# Redesigning a minibinder against a Hyphomicrobiales polyketide cyclase

The binder covered a mixed surface on its target, a polyketide cyclase from Hyphomicrobiales. A long helix displayed a tryptophan among charged and polar side chains, and beside it lay a hydrophobic pocket bordered by loops carrying arginine and lysine. All structures and binding outcomes here came from prediction, and none was measured.

Target sequence: MLASEVITVTIRRPYAEVYEFLADPMNFTRWASNPGSQIEPLDGGDWLVDLPRGRSAIRFAPRNNFGVLDYQVFKPGEDGGSVTPVRLVANERGATLMLTWFRKAGVSDEQFRSELEWIASDLNRLKTLLEGG

Starting binder, 93 residues: SDDDVDALIRARRRALEQELDALSDDFHDQLQAVFEEYGGSDFGFYFDDDDDGDDDEEKDEALATINRTYRSQAERLLDALDELDEIEDRRRQ

In silico complex, binder last:
Amino acid sequence: MLASEVITVTIRRPYAEVYEFLADPMNFTRWASNPGSQIEPLDGGDWLVDLPRGRSAIRFAPRNNFGVLDYQVFKPGEDGGSVTPVRLVANERGATLMLTWFRKAGVSDEQFRSELEWIASDLNRLKTLLEGG
Amino acid sequence: SDDDVDALIRARRRALEQELDALSDDFHDQLQAVFEEYGGSDFGFYFDDDDDGDDDEEKDEALATINRTYRSQAERLLDALDELDEIEDRRRQ
């Protein structure tokens, strides 16, 4: 049983606009990566992304009408990894994004906190990008 | 005028957003330096390394300091941005 936390951000833009932005993998590195990161398509619908420790594959949830934006990050050549649940819901004239992060085996409490804060900082960057450009 | 006040609110918002972005970049740099020195996995949306199993107290102490400093500073900036959101909402109704 792994510990988990839900990280949220509320974005003051219409739900459809936020969903369309997040559902397009080409937008991923504009908010969820270090500066200079690139993303490019792989065969089979997956994507290749530059990360600090090397290149990784990422698989995004298929487009849907339920606000599901789940993703998996895994080593190129493997067939998927652990799913990170991501949900987008309408919130009056805006949208709320919810991400569930699981503490991986062997990760200390402080490293888990660092991971959560990094994700929260990326979600705030997403909010800033979409609300103001 | 109302247009002047709106422009001041937007300018203040952009300044706070720039401070938050700079804080986040510094936070990410500090975390990466810790993991370069002590080993570890990438964060957030990234894959795990193989688990080293290292419960290094020095690594955790460095992480705790970085996390506490970031959280304190980020909370101040995010609270200020929330206040601007509330002001803007009242003015636009």

The binder had two helices joined by an aspartate-rich loop. In helix 1, F27, H28 and L31 gathered around target W118, while D21 and D25 paired with target R125. The loop placed F45 in the pocket. Helix 2 ran along target E110, S114 and E117, ending with acidic residues near target R12.

## L31→V/G40→A/F45→R/L63→Y

Predicted affinity fell sharply from that of the starting design. The loop's F45 had nestled among target F28, W31, A32, Y71 and L99, whereas arginine found no lasting partner. A40 lost a backbone hydrogen bond to target R53, V31 no longer reached target S114, and the binder shifted. A charge probably suited the nonpolar pocket poorly, though that substitution was not tested alone.

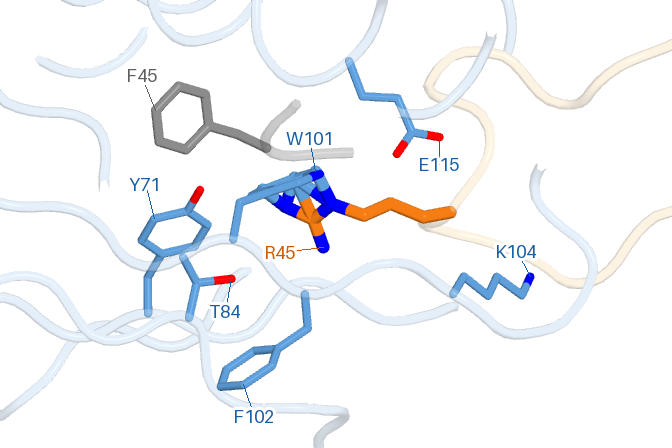
F45→R with the old binder overlaid on the new pose, showing the old side chain in gray, the new in orange, and target residues including Y71, W101 and E115 in blue. The close-ups each come from a single predicted structure, whose polar contacts are dashed; the text counts only contacts that most of the models share.

## L31→M/G44→Y/D49→E/D85→Q

The modelled interaction got weaker. Tyrosine at loop position 44 reached target W118, I119 and D122, where glycine had offered little, and M31 kept leucine's partners. However, Q85 in helix 2 gave up a salt bridge to target R12 and the binder moved, perhaps offsetting the added packing.

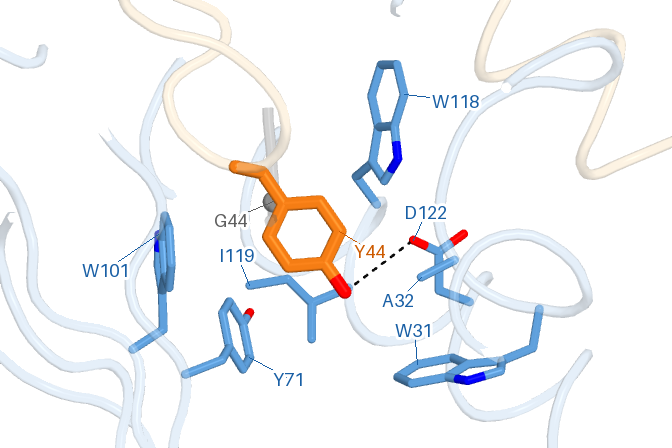
G44→Y with target W101, W118, I119 and D122.

## S41→W/N67→R/D85→Q/D89→Q

Computed binding went down steeply, and the mutant could not be placed reliably. In helix 2, N67 had hydrogen-bonded to target S114 and the E110 backbone, while D85 and D89 had paired with target R12. Putting arginine beside target R113 while neutralizing both acids may have loosened that helix in two places.

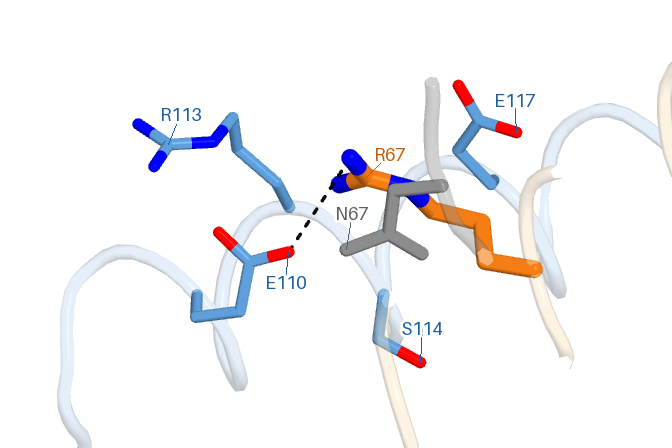
N67→R with target E110, R113, S114 and E117.

## D21→Q/D60→E/N67→M

These substitutions were computed to be highly unfavorable, leaving no trustworthy pose. All altered polar contacts: binder D21 with target R125, D60 with target S108, and N67 with target E110 and S114. Methionine lacks asparagine's hydrogen-bonding amide, which plausibly contributed.

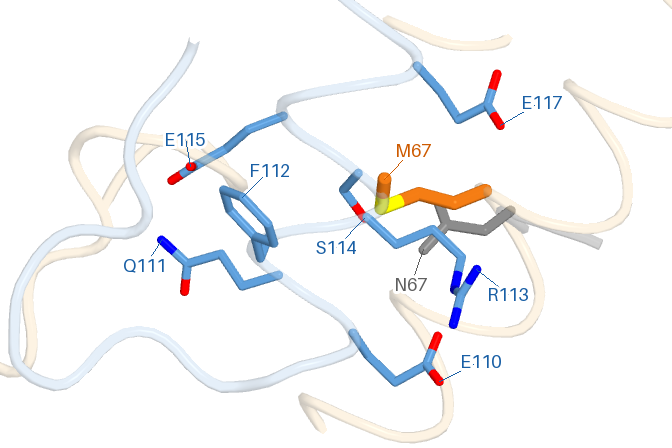
N67→M laid onto the earlier pose, near target E110, R113 and S114.

## F43→M/Y46→W/D49→A

Predicted affinity stayed about level, and these loop substitutions were not kept. M43 retained phenylalanine's partners, while W46 extended beyond target L51 to F28, A32 and V73. Binder G40 lost its hydrogen bond to target R53, possibly cancelling any benefit from the larger ring.

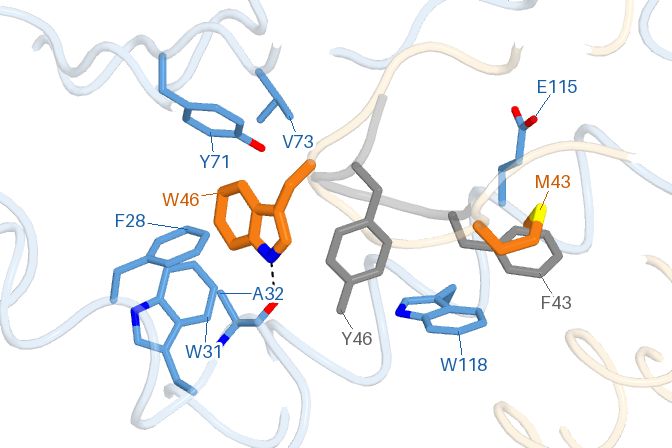
Y46→W and F43→M with target F28, A32, V73, E115 and W118.

## D51→E/L63→F/Y70→F

The calculation disfavored this mutant. On helix 2, F63 added contact with target S114 and F70 with target S121, while loop residue 51 remained free. Binder S41 and K59 both lost hydrogen bonds to target Q111, suggesting that the extra packing came at a polar cost.

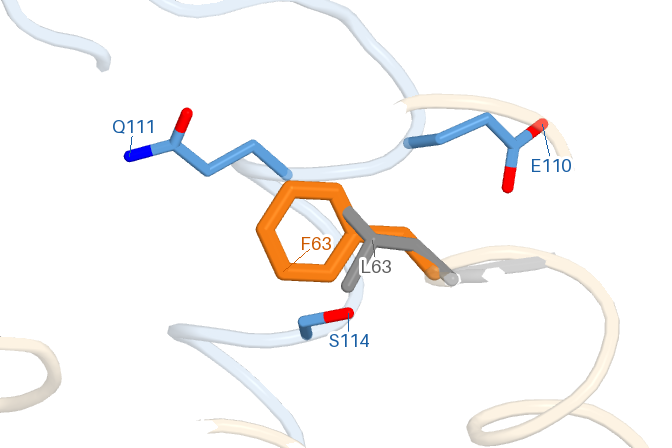
L63→F with target E110, Q111 and S114.

## E17→H/Q32→T/Y46→R/D89→A

Computed binding went down. H17 in helix 1 gained hydrogen bonds to target T128 and E131, but the loop's R46 abandoned tyrosine's contact with target L51, and A89 could not pair with target R12. T32 only grazed target W118. In the shifted pose, these losses apparently outweighed the gains.

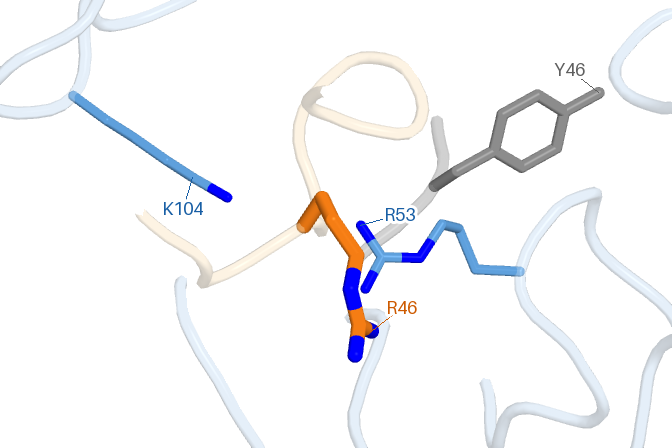
Y46→R with target R53 and K104, the old binder overlaid on the new pose.

## F43→Y/F45→L/Y46→I/L78→M

Predicted affinity fell. The loop's L45 and I46 still occupied the pocket, and L45 added a backbone hydrogen bond to target Y71. Y43, however, lost target S114 and E115, and M78 in helix 2 scarcely reached target N124. Keeping the pocket residues hydrophobic was evidently not sufficient.

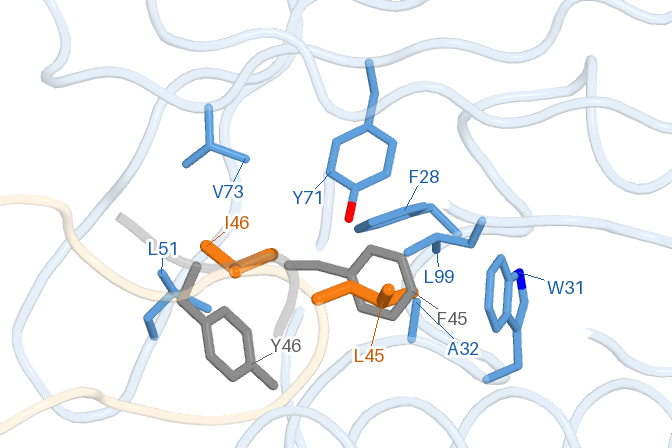
F45→L and Y46→I among target F28, W31, L51, Y71 and V73.

## L20→Q/D21→K/L63→I/D89→E

The modelled interaction got much weaker, with no dependable placement. Lysine replaced a helix 1 acid that had paired with target R125, so repulsion was a plausible cause. Beta-branched I63 may also have fitted helix 2 poorly where leucine had rested on target E110 and Q111.

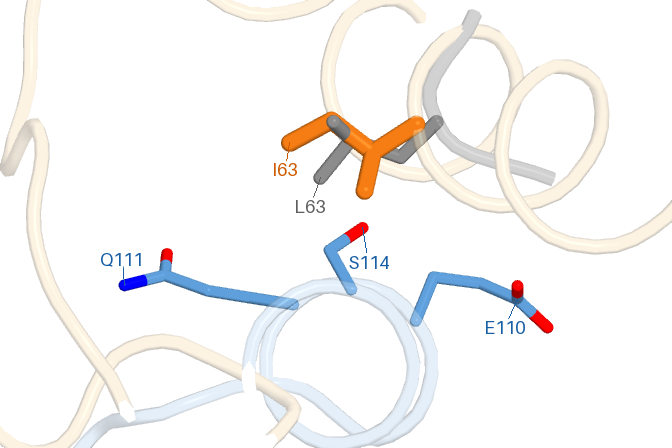
L63→I laid onto the earlier pose, beside target E110, Q111 and S114.

## D21→Y/F27→Y/D50→E

This combination was computed to be unfavorable. In helix 1, Y21 exchanged a salt bridge with target R125 for packing against R125 and T128. Y27 kept target E117 but lost W118, hinting that an added hydroxyl disturbed a useful aromatic contact.

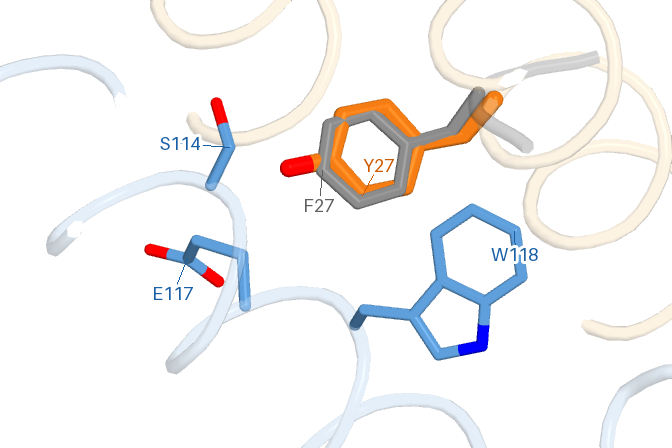
F27→Y with target S114, E117 and W118.

## H28→K/S41→P/F45→P

Predicted affinity rose, and this mutant became the best design so far. K28 in helix 1 stayed against target W118 and traded histidine's hydrogen bond to target S121 for a salt bridge with D122. Loop position 41 switched from target Q111 to a backbone hydrogen bond with R53.

P45 left phenylalanine's site to lie against target W101, E115, W118 and I119. Proline restricts the backbone, so the pair may have steadied a new loop arrangement, although no single substitution could be credited. All three were carried forward.

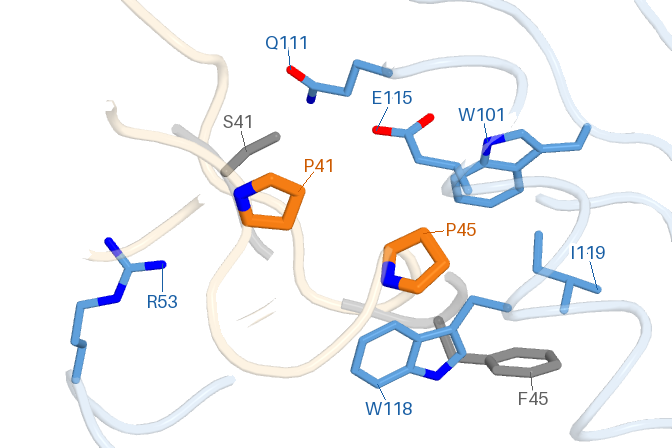
F45→P and S41→P with target R53, W101, W118 and I119, the old binder overlaid on the new pose.

## D21→L/F43→D/Y46→L/D85→E

Computed binding went up relative to the proline-containing design. In the loop, F43 had leaned on target S33, N34, P52 and W118; aspartate instead formed a salt bridge with target R53 and hydrogen-bonded to its backbone. L46 surrendered tyrosine's hydrogen bond to target D122 but reached W31 and Y71, bonding to the latter through its own backbone.

L21 still touched target R125 without a salt bridge, and E85 added one to target K127. The loop seemed better matched, with an acid at the basic rim and leucine in the pocket. All four substitutions entered the best design so far.

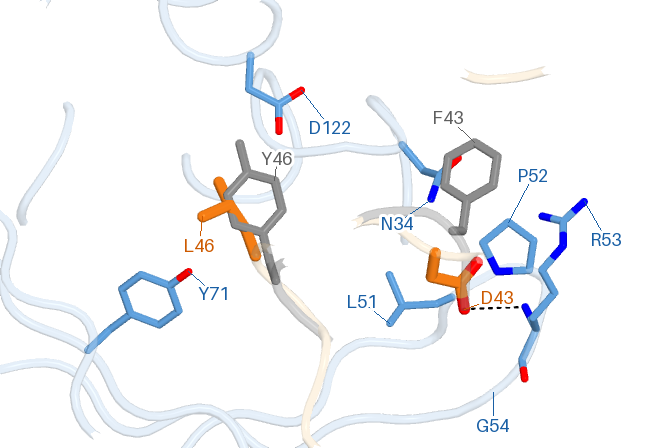
Y46→L and F43→D with target L51, R53, Y71 and D122.

## D49→T/G53→V/Y70→H

The modelled interaction was essentially unchanged from the new best design, which was retained. The loop's T49 still lay against target V73, F74 and K75 but lost aspartate's salt bridge and hydrogen bond to K75. V53 gained target G106 and V107, and H70 hydrogen-bonded to target E117, perhaps compensating.

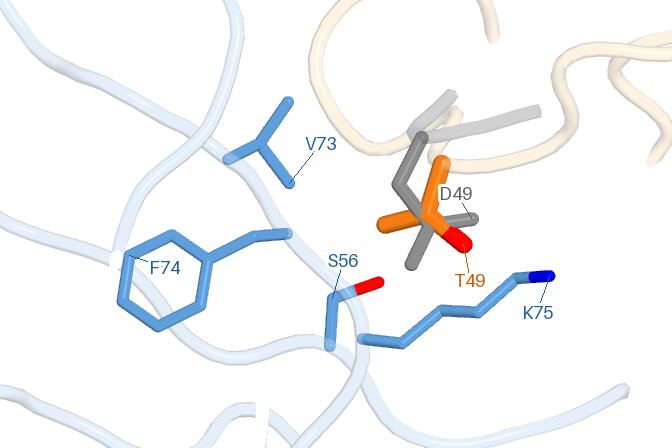
D49→T with target S56, V73, F74 and K75.

## F27→A/E36→A/F47→Y/E88→N

Predicted affinity fell a long way, and the binding geometry became uncertain. A27 removed a ring from target W118, while A36 and N88 removed the acids paired with target R53 and R12. The loop's F47 had sat among target F28, V49, L51 and I58, where a hydroxyl might be costly to bury. Any of these could have contributed.

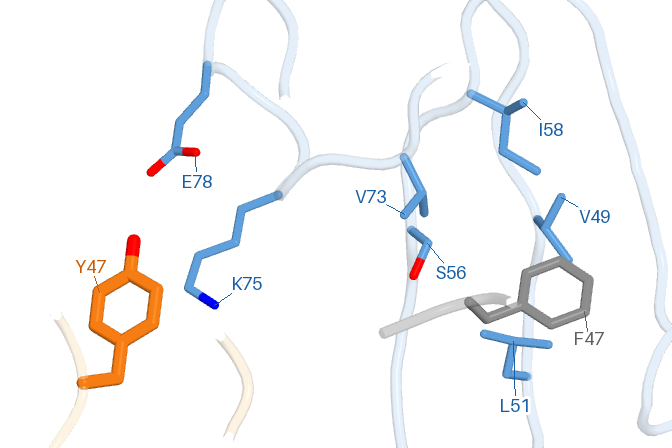
F47→Y laid onto the earlier pose, near target V49, L51, S56 and I58.

## S24→G/F47→L/D48→A

Computed binding held roughly steady, and the mutant was not adopted. L47 kept target F28, S33 and L51, a subset of phenylalanine's partners. A48 lost a salt bridge to target K104 but also removed a negative charge near target E115, and those effects may have balanced.

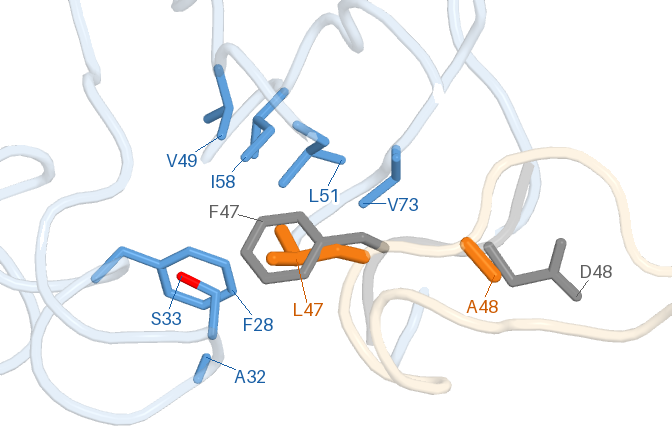
F47→L and D48→A with target F28, S33, L51 and V73.

## L20→M/F35→R/E36→R/R92→K

Here the modelled interaction weakened. In helix 1, F35 had packed against target Q111 and W118, whereas arginine only brushed the surface. R36 reversed a charge that had paired with target R53. Losing both the aromatic contact and the ion pair was a likely explanation.

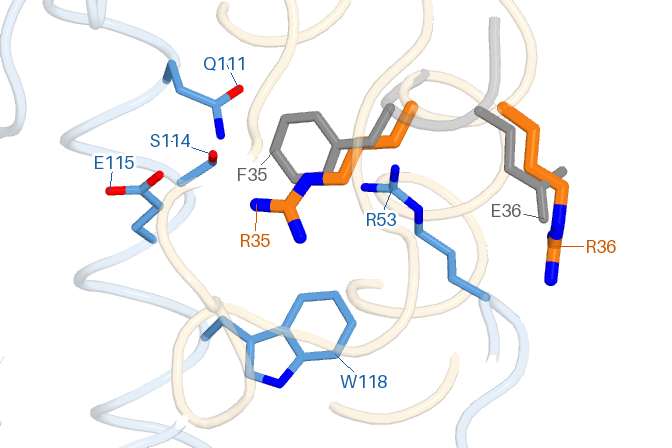
F35→R and E36→R with target R53, Q111 and W118.

## K28→Y/L31→H/D49→Q/E85→K

The calculation strongly disfavored this set. Y28, H31 and Q49 all made new hydrogen bonds, but salt bridges vanished from binder position 28 to target D122, from 49 to target K75, and from 85 to target R12 and K127. The neutral bonds may have been poor replacements, and polar H31 may have suited target W118 less than leucine did.

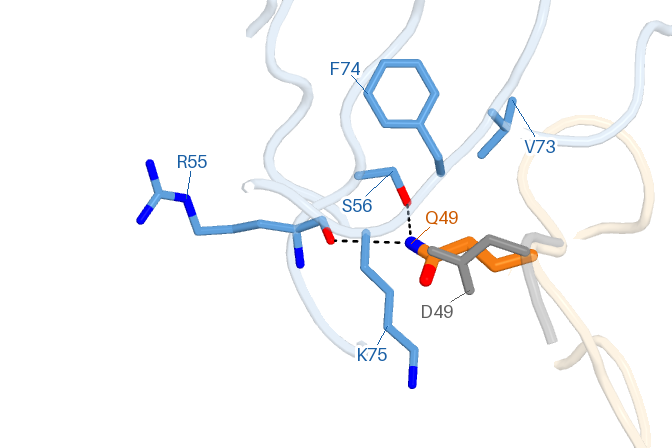
D49→Q with target R55, S56, F74 and K75.

## D51→E/S72→A/E88→Q

Predicted affinity dropped. Lengthening loop residue 51 ended its contact with target K104, and Q88 in helix 2 lost a salt bridge to target R12. Binder position 72 had no lasting partner either way. The pose shifted and binder F35 left target W118, so the cost may have been partly indirect.

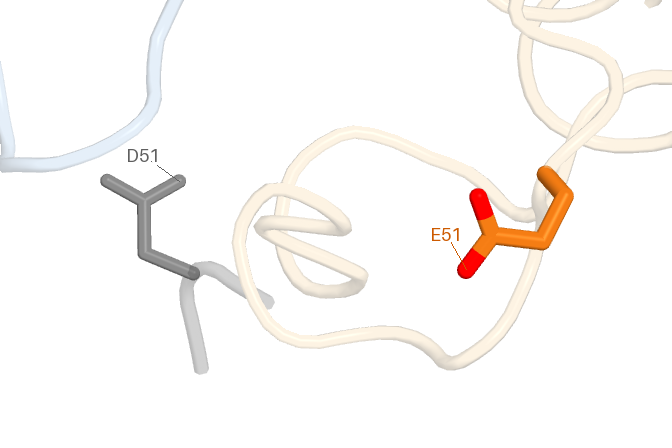
D51→E with the old binder overlaid on the new pose and no target residue near enough to draw.

## L46→S/R71→Q/R92→F

Computed binding went down markedly, and no convincing complex emerged. Binder L46 had fitted between target W31, Y71 and I119, a space that small, polar serine would probably fill poorly. Q71 in helix 2 also removed the charge paired with target E117, so the causes could not be separated.

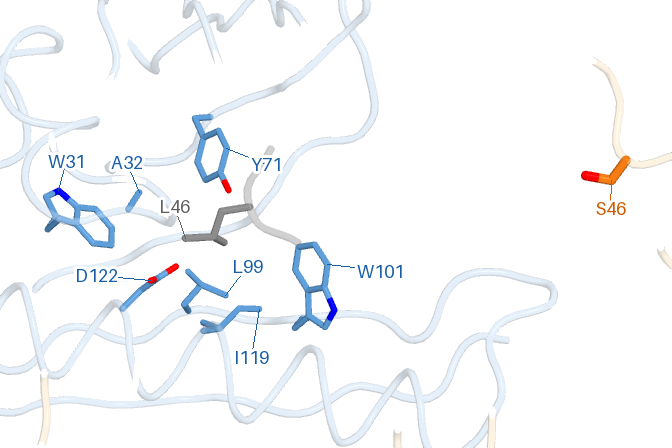
L46→S laid onto the earlier pose, among target W31, Y71, I119 and D122.

## The final design and the target's preferences

The best design overall combined H28→K/S41→P/F45→P with D21→L/F43→D/Y46→L/D85→E. Its interface was modelled with confidence, and its predicted affinity exceeded that of the start.

Final sequence: SDDDVDALIRARRRALEQELLALSDDFKDQLQAVFEEYGGPDDGPLFDDDDDGDDDEEKDEALATINRTYRSQAERLLDALDELEEIEDRRRQ

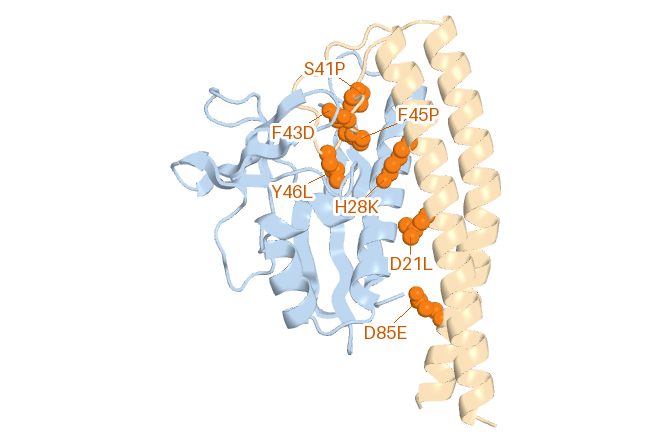
The final complex, with the target pale blue, the binder pale orange and the substituted side chains as orange spheres.

The predictions favored a binder loop that put nonpolar P45, L46 and F47 in and around the pocket, flanked by acids: D43 for target R53, and the more replaceable D48 and D49 for target K104 and K75. Leucine appeared tolerable at binder position 47. On helix 1, they favored hydrophobic F27, L31 and F35 around target W118, with D25, K28 and E36 complementing target R125, D122 and R53. On helix 2, they favored the N67 amide beside target S114, positive R71 at target E117, and acids at 85 and 88 near target R12.

The disfavored mutants suggested avoiding arginine at binder positions 35, 45 and 46, serine at 46, long side chains at 67, loss of phenylalanine at 27, and positive charges facing target R12, R53 or R125. Because substitutions always came in groups, each preference remained an inference. Added contacts alone did not reliably raise predicted affinity; the calculation favored nonpolar packing supported by complementary charges around it.